# Side-chain swaps in a minibinder against a DUF1684 domain-containing protein

The target is a bacterial DUF1684 domain-containing protein.

Target sequence: MNKLIFLFLLLSCVSCNAQKEDFIKEVQQFQYELNVHYSDKEESPLTTEDLERFKSLDFFDANPKFKVIADFKETPNTPVFEMATTTDRKPLYRKYGVVTFELNGKKLQLSVYQNQQFMSSVEYGNSLFLPYTDLTNSVSSYGGGRYIDVEIPPVGATSIEIDFNKSYNPYCAYNVKYSCPIVPSENNLEVKIEAGVKRFKEH

Starting binder: MSEEEESDPSRFYREMMRKLRELLEEYRDMDDRELLRRIKEFLYFNFPPQIARYLIRAIKELMESGATNSLAKAALLAFKRFFR

The predicted pose of the binder on its target:
Amino acid sequence: MNKLIFLFLLLSCVSCNAQKEDFIKEVQQFQYELNVHYSDKEESPLTTEDLERFKSLDFFDANPKFKVIADFKETPNTPVFEMATTTDRKPLYRKYGVVTFELNGKKLQLSVYQNQQFMSSVEYGNSLFLPYTDLTNSVSSYGGGRYIDVEIPPVGATSIEIDFNKSYNPYCAYNVKYSCPIVPSENNLEVKIEAGVKRFKEH
Amino acid sequence: MSEEEESDPSRFYREMMRKLRELLEEYRDMDDRELLRRIKEFLYFNFPPQIARYLIRAIKELMESGATNSLAKAALLAFKRFFR
């Protein structure tokens, strides 16, 4: 192996370490911000009793395996539908697209949804809702599933990044007074997604 | 009504604004602490939590800046600005 090939391999190793460090910092920042939110007396979804005892949320260890680049297909002509919630509220959504990715050699698919009532919002109109269930629910994660928010990708994009390490619970995991979307059955994954937020108490 | 008309952001805004005004009138004699709690409950029930938190923060900023001394007026103004 000549000196140029050896030097190239060394530079590649340094770049790999920098990418892993950036990933860990990104996940830690998300977790920190979520904990700040949950500890805030004015903003927390916790009950008064739970807030008084709150130290931090539980998370799986950050695992880059669960940060995926998914194939993305738009579904532009899907009908508006009423998404079920834990209450009689029926927010209006549309299936915006389908994401496809692999975990441990298994091909998986999820639908992403656009809230039809906030499409014009500067603050929320560029957000897609990714609710999902997996085999960790009611074991190490909330029984009702978990949520991820993703941004509408650029026009013509064929991929989207999904980081399961940045999942959060429906507020219903912490207080039954909230009205929370129920994960559509098509978004049930027959695998363990051991990443992101863990269950709260026995919920 | 067609599904397209029911998903119209303007229709949703009008319904939510109507409900907000009814809430503010019903509790017009409450102190601000209790009224704010009722406003938070309304927002968290009807909106994604990210939007509810944004609106609550906007309301508090309007009160803290002195743009109004009325919590009811702050809530209405924050709501109108968000849906513009």
């Amino acid at each position: 192996m000549n000196k140029l090939i050896f030097l190239f391999l060394l530079l590649s190793c340094v770049s790999c370490n920098a990418q892993k460090e950036d990933f860990i910092k990104e996940v830690q920042q998300f977790q920190y911000e979520l904990n700040v939110h949950y500890s805030d007396k004015e903003e927390s979804p916790l009950t008064t009793e739970d807030l008084e005892r709150f130290k931090s949320l539980d998370f799986f260890d950050a695992n880059p395996k669960f940060k995926v680049i998914a194939d993305f297909k738009e579904t532009p002509n899907t009908p508006v539908f009423e998404m079920a919630t834990t209450t009689d509220r029926k927010p209006l959504y549309r299936k915006y697209g389908v994401v496809t990715f692999e975990l441990n050699g298994k091909k998986l698919q999820l639908s992403v949804y656009q809230n039809q009532q906030f499409m014009s919002s500067v603050e929320y109109g560029n957000s897609l809702f990714l609710p999902y269930t997996d085999l960790t629910n009611s074991v190490s994660s909330y029984g009702g599933g978990r949520y991820i928010d993703v941004e509408i990708p650029p026009v013509g994009a064929t991929s989207i990044e999904i980081d399961f390490n940045k999942s959060y619970n429906p507020y219903c995991a912490y207080n039954v007074k909230y009205s929370c979307p129920i994960v559509p059955s098509e978004n049930n994954l027959e695998v363990k997604i051991e990443a992101g937020v863990k269950r709260f108490k026995e919920h | 009504m067609s599904e397209e008309e029911e998903s119209d952001p303007s229709r949703f805004y009008r319904e939510m604004m109507r409900k907000l005004r009814e809430l503010l009138e019903e509790y017009r004699d409450m102190d601000d602490r209790e009224l704010l709690r009722r406003i938070k409950e309304f927002l968290y029930f009807n909106f994604p939590p990210q939007i509810a938190r944004y609106l609550i923060r906007a309301i508090k900023e309007l009160m803290e800046s002195g743009a109004t001394n009325s919590l009811a007026k702050a809530a209405l103004l924050a709501f109108k600005r968000f849906f513009r």

All structures and binding effects described here are computed, and none is measured.

## Step 1: E3L and N46R

Swapping E3L and N46R into the starting binder is predicted to be deleterious. In the binder's first helix, E3 only grazes target V80, whereas leucine lies against target V80, F81 and E82. Binder position 46, in helix 3, just brushes target R89 as either residue.

Elsewhere, binder E6 ends up near the like-charged target E82, and binder Q50 no longer rests on target Y124. Those changes, or a new positive charge beside target R89, may outweigh the leucine's contacts. The starting design remains the running best.

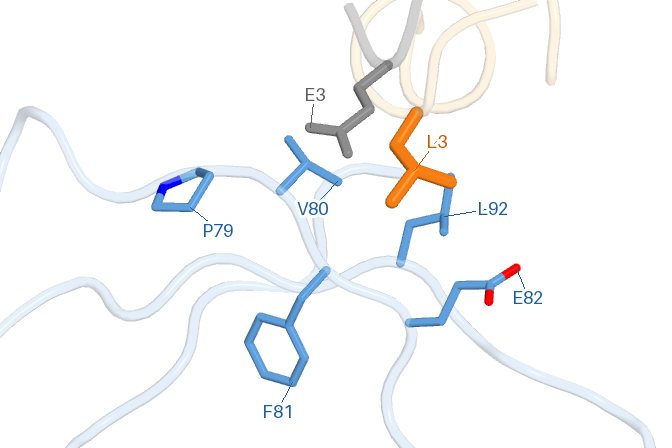
E3L near target V80, F81 and E82, with the old side chain in gray, the new one in orange and target residues in blue. Each close-up shows one of several predicted models, with close polar atoms joined by dashes; the text counts only contacts that most of the models share.

## Step 2: P49N

With P49N, computed binding goes down sharply. Binder P49, at the start of helix 4, sits against target Y171, while the asparagine variant cannot be placed reliably on the target. Proline offers a nonpolar ring to an aromatic partner and stiffens the backbone, and either role could matter here. The swap is dropped.

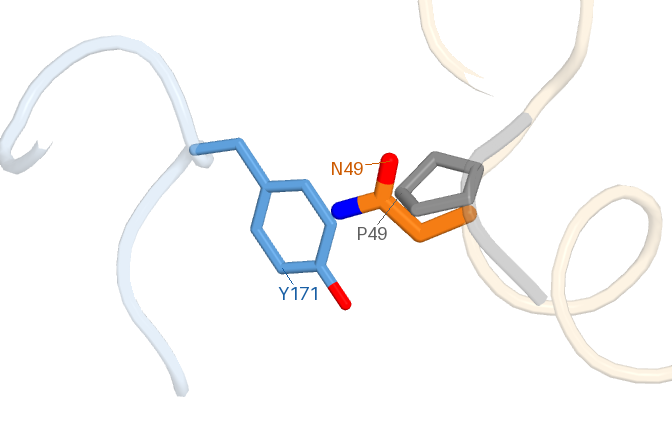
P49N beside target Y171.

## Step 3: F45Y

F45Y is computed to be favorable. In binder helix 3, F45 lies against target T87 and S179 and makes a backbone hydrogen bond to target R89. Tyrosine keeps all of that, adds a hydrogen bond to T87, and also presses against target R89 and Y178.

A likely explanation is that this partly polar site suits a ring with a hydroxyl at its tip. The Y45 design becomes the running best.

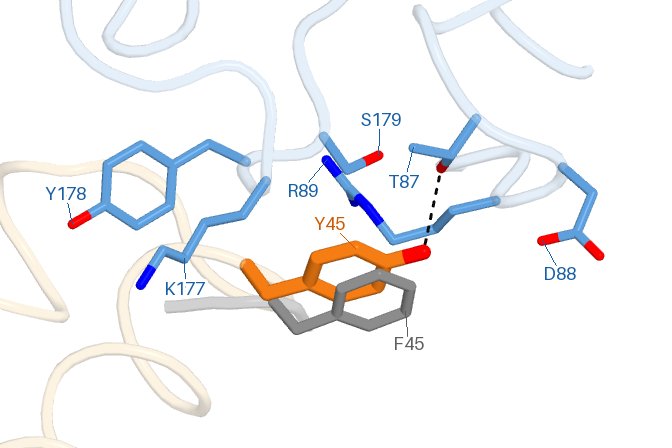
F45Y among target T87, R89, Y178 and S179.

## Step 4: P48Y and R53N

Predicted affinity is much lower with P48Y and R53N together. Binder P48, in the loop before helix 4, nestles against target F118 and Y124, and binder R53, within that helix, leans on target H37.

The variant has no dependable modelled position, so its contacts cannot be read. Tyrosine may be too bulky for the proline's place, or asparagine too short to stand in for arginine. Neither swap is kept.

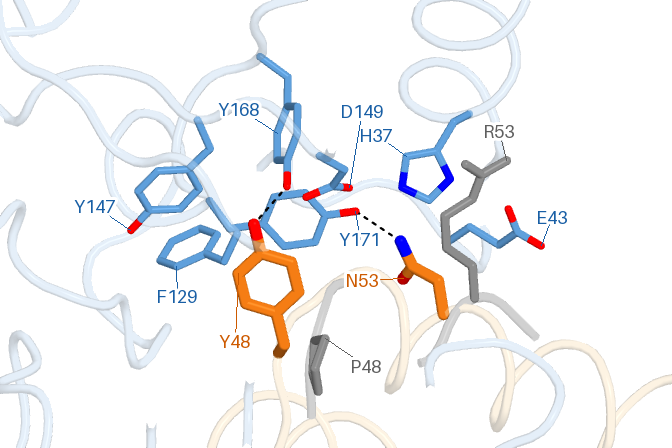
P48Y and R53N, shown with target residues including H37, D149, Y168 and Y171.

## Step 5: Q50P

The modelled interaction gets weaker with Q50P. Binder Q50, early in helix 4, rests on target Y124, but proline makes no consistent contact with the target. Binder K40 also shifts from target E43 and S44 to a salt bridge with target E42.

Proline lacks glutamine's reach and polar amide, which plausibly accounts for the loss. Q50 stays.

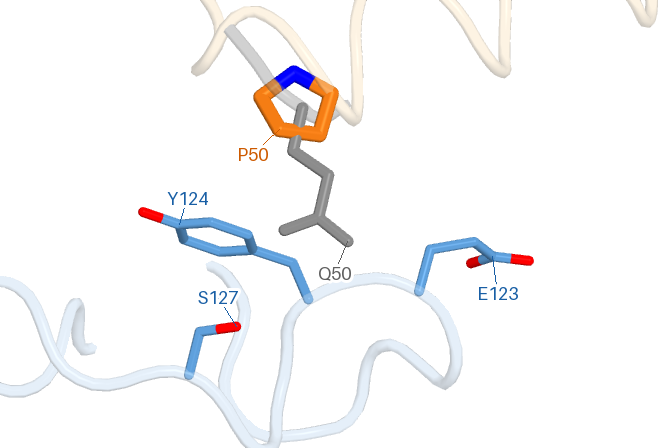
Q50P near target E123, Y124 and S127.

## Step 6: F47Y

F47Y is predicted to be strongly deleterious. Binder F47, in the loop between helices 3 and 4, touches target F118, and with tyrosine there the model cannot settle on a bound arrangement.

The same added hydroxyl is favorable at binder position 45, where it has a hydrogen-bond partner. It may find none here, although there are no contacts to confirm that. The running best keeps F47.

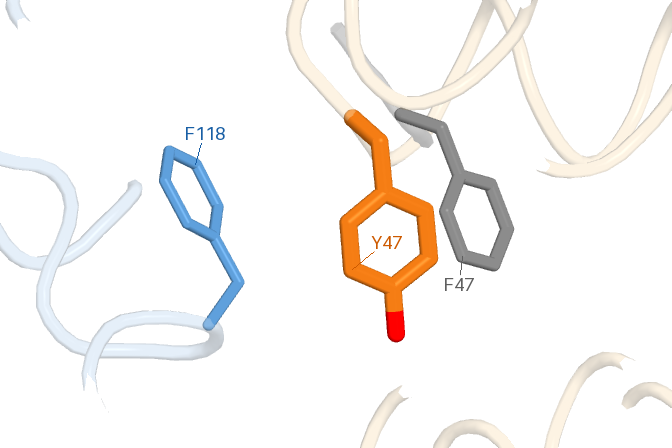
F47Y next to target F118.

## Step 7: E3Q and E41I

Computed binding drops steeply when E3Q is combined with E41I. Binder E3 has no lasting target contact in the running best, while binder E41, in helix 3, lies against target K177 and forms a salt bridge with it.

No trustworthy complex emerges for the variant. Isoleucine cannot pair with a lysine's charge, making E41I the more obvious suspect, but the swaps are not separated. Both are discarded.

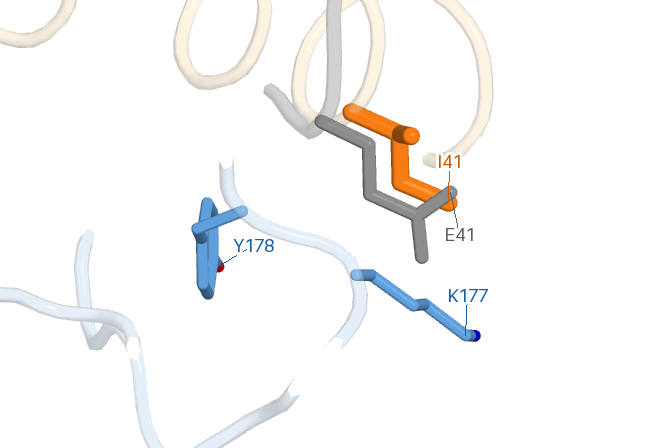
E41I near target K177 and Y178.

## Step 8: F47P

F47P is computed to be highly unfavorable. It removes the binder ring that meets target F118, and the binder's placement again becomes uncertain.

Proline is smaller than phenylalanine and restricts the backbone, whereas the tyrosine of step 6 is slightly larger and more polar. Since both fare badly, this loop may depend on phenylalanine's particular shape and nonpolar character. F47 is retained.

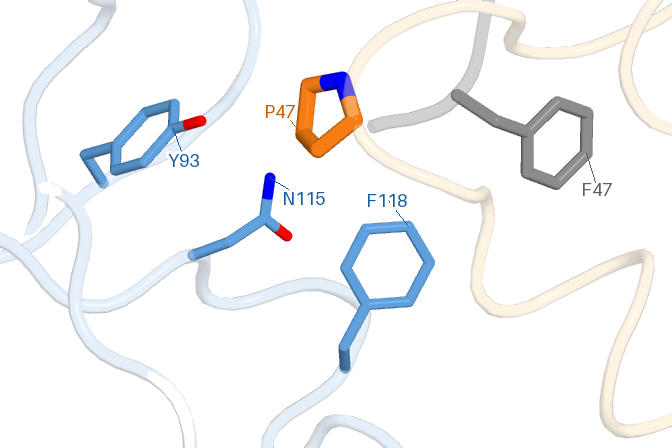
F47P with target Y93, N115 and F118.

## Step 9: E41N and I51Y

For E41N with I51Y, the modelled interaction gets far weaker. Beforehand, binder E41 pairs with target K177, and binder I51, in helix 4, fits against target F118 and Y124. Afterwards, the prediction offers no convincing binding geometry.

Asparagine gives up the negative charge, as isoleucine does in step 7, and tyrosine could crowd the target's aromatic rings. Either might be responsible, and neither is carried forward.

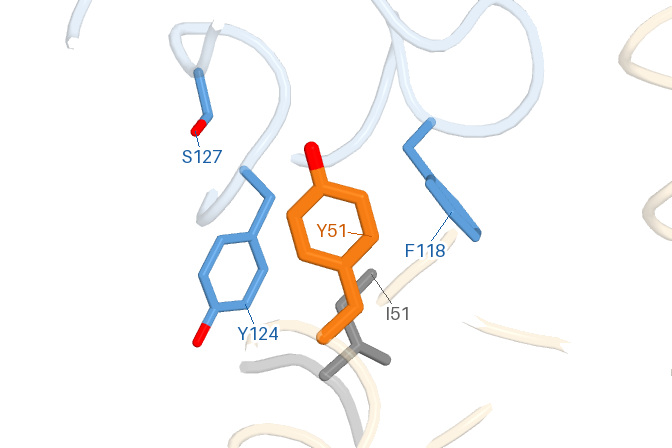
I51Y beside target F118, Y124 and S127.

## Step 10: F12Q and I51V

Predicted affinity is higher with F12Q and I51V. In binder helix 2, F12 lies against target Q117 and F118. Glutamine instead hydrogen-bonds to target Q117 and the backbone of target K90, and touches target L92. At binder position 51, the smaller valine preserves the contacts with target F118 and Y124.

Binder P9 also settles against target L92 and Q116, and binder K40 gains a salt bridge with target E43, while a few contacts, including binder L36 with target E42, are lost. The glutamine's hydrogen bonds are an appealing explanation, but neither swap is tested alone. Both join Y45 in the running best.

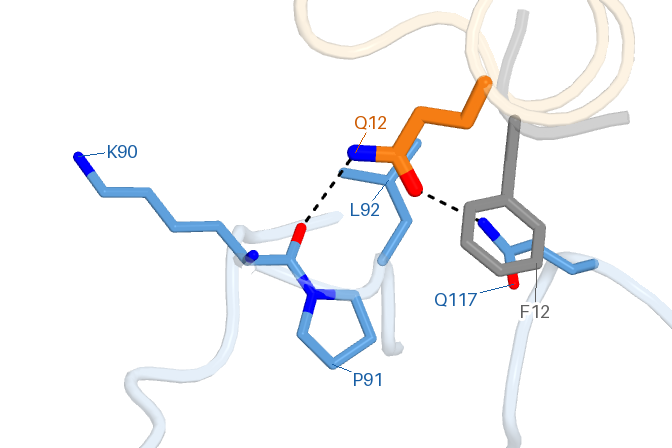
F12Q near target K90, L92 and Q117, with the old binder laid onto the new pose.

## Step 11: M16E and R84Q

The pair M16E and R84Q is predicted to be severely deleterious. Binder M16, in helix 2, rests against target Q117. Glutamate hydrogen-bonds to that residue instead, while binder Q12 loses its own bond to it. At the binder's C-terminus, R84 skims target S120 and V122, and glutamine has no stable contact.

E16 may simply be competing with Q12 for a partner, though these modest changes do not fully explain so large a drop. The running best is unchanged.

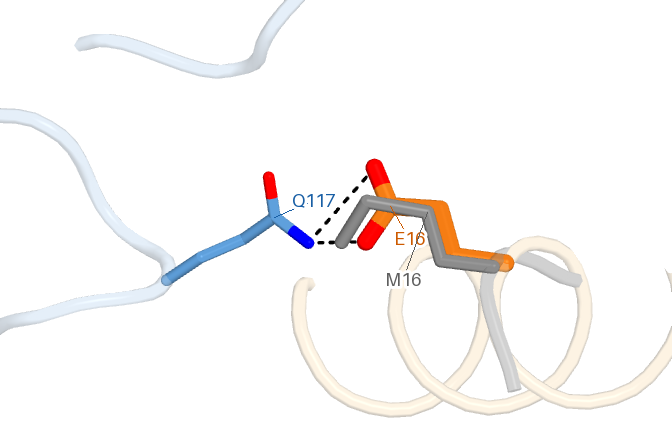
M16E beside target Q117.

## Step 12: R53L

R53L sends computed binding down a long way. Binder R53 lies along target H37 and hydrogen-bonds to both H37 and target Y171. Leucine touches target H37 and E43, but its side chain cannot form those bonds. Binder K40 and Y44 also lose their polar links to target E43.

The site appears to want a long hydrogen-bond donor, which would also fit the result with the shorter asparagine in step 4. R53 stays.

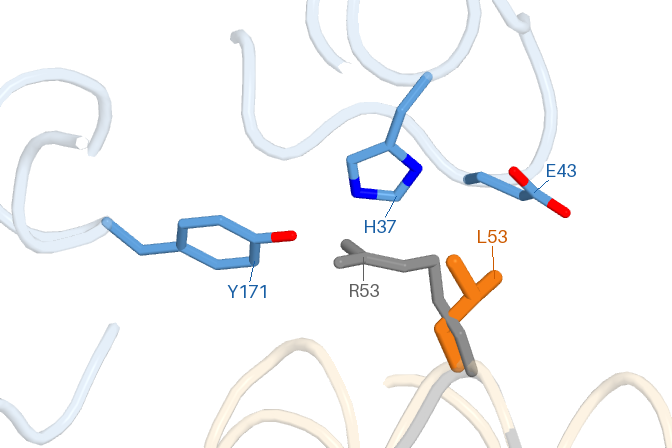
R53L among target H37, E43 and Y171.

## Step 13: P9A

P9A is predicted to be neutral. Binder P9, in helix 2, sits against target L92 and Q116, whereas alanine makes a backbone hydrogen bond to target Q117. The two arrangements seem about equally acceptable, so the running best keeps its proline.

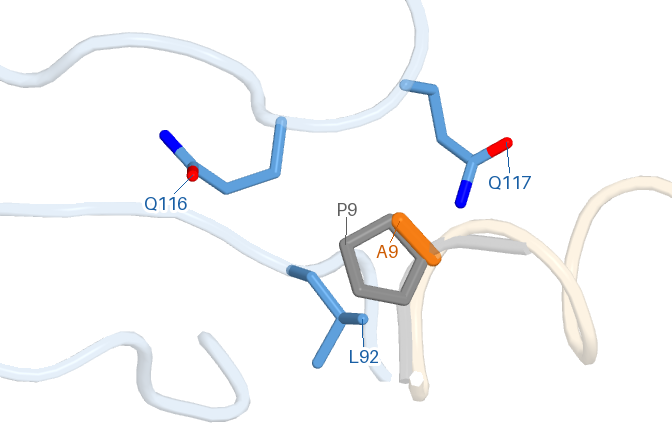
P9A near target L92, Q116 and Q117.

## Step 14: E6R

With E6R, the modelled interaction gets stronger. In binder helix 1, E6 places a negative charge near target E82. Arginine lies against that glutamate and forms a salt bridge with it.

Turning a likely repulsion into an attraction is the natural explanation. R6 enters the running best.

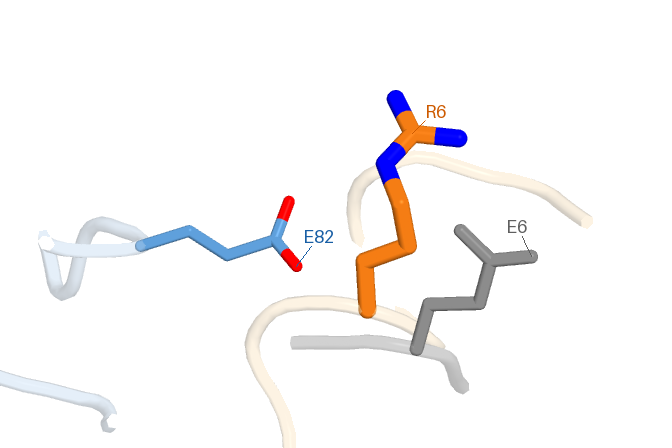
E6R beside target E82.

## Step 15: P49N and R84P

P49N together with R84P is computed to be very unfavorable. This time binder N49 does contact target Y171, as P49 does. Binder R84 makes a backbone hydrogen bond to target S120, which becomes a simple touch with proline. Binder P9 also loses its backbone bond to target Q117.

P49N alone is strongly deleterious in the step 2 prediction, so it may be enough to explain this result, leaving the effect of R84P unclear. Both swaps are dropped.

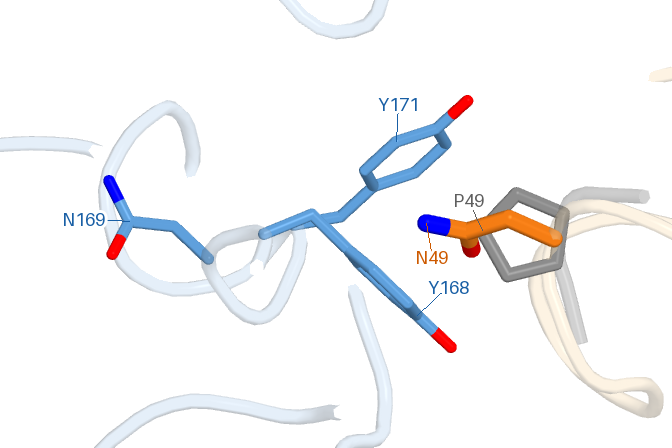
P49N with target Y168, N169 and Y171.

## The resulting design

The overall best comes from step 14 and carries E6R, F12Q, F45Y and I51V. Its predicted affinity is much higher than the starting binder's, and its interface is modelled with confidence.

Final binder: MSEEERSDPSRQYREMMRKLRELLEEYRDMDDRELLRRIKEFLYYNFPPQVARYLIRAIKELMESGATNSLAKAALLAFKRFFR

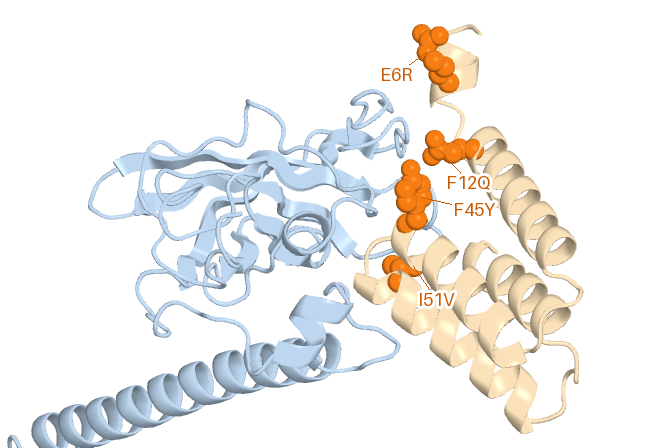
The final complex, with the target in pale blue, the binder in pale orange and side chains that differ from the start as orange spheres.

## What this target wants from a binder

The predictions favor compact nonpolar side chains against the target's aromatic rings: binder P48 and V51 at target F118, and binder P49 at target Y171. Binder Y44, Y54 and F82 add aromatic contacts, though they are never varied.

Around those contacts, the models prefer well-matched polar groups. Binder Y45 hydrogen-bonds to target T87, Q50 reaches target Y124 and D149, and R53 links target H37 and Y171. Positive charge at binder position 6 suits target E82. Binder Q12 fits target Q117 and the nearby backbone, although its predicted benefit cannot be separated from that of V51. Binder position 9 accepts proline or alanine.

The single swaps to avoid, by these predictions, are F47Y, F47P, P49N, Q50P and R53L. Tyrosine at binder position 48 or 51, loss of the charge on binder E41, and glutamate at binder position 16 also deserve caution, though each appears only in a paired swap.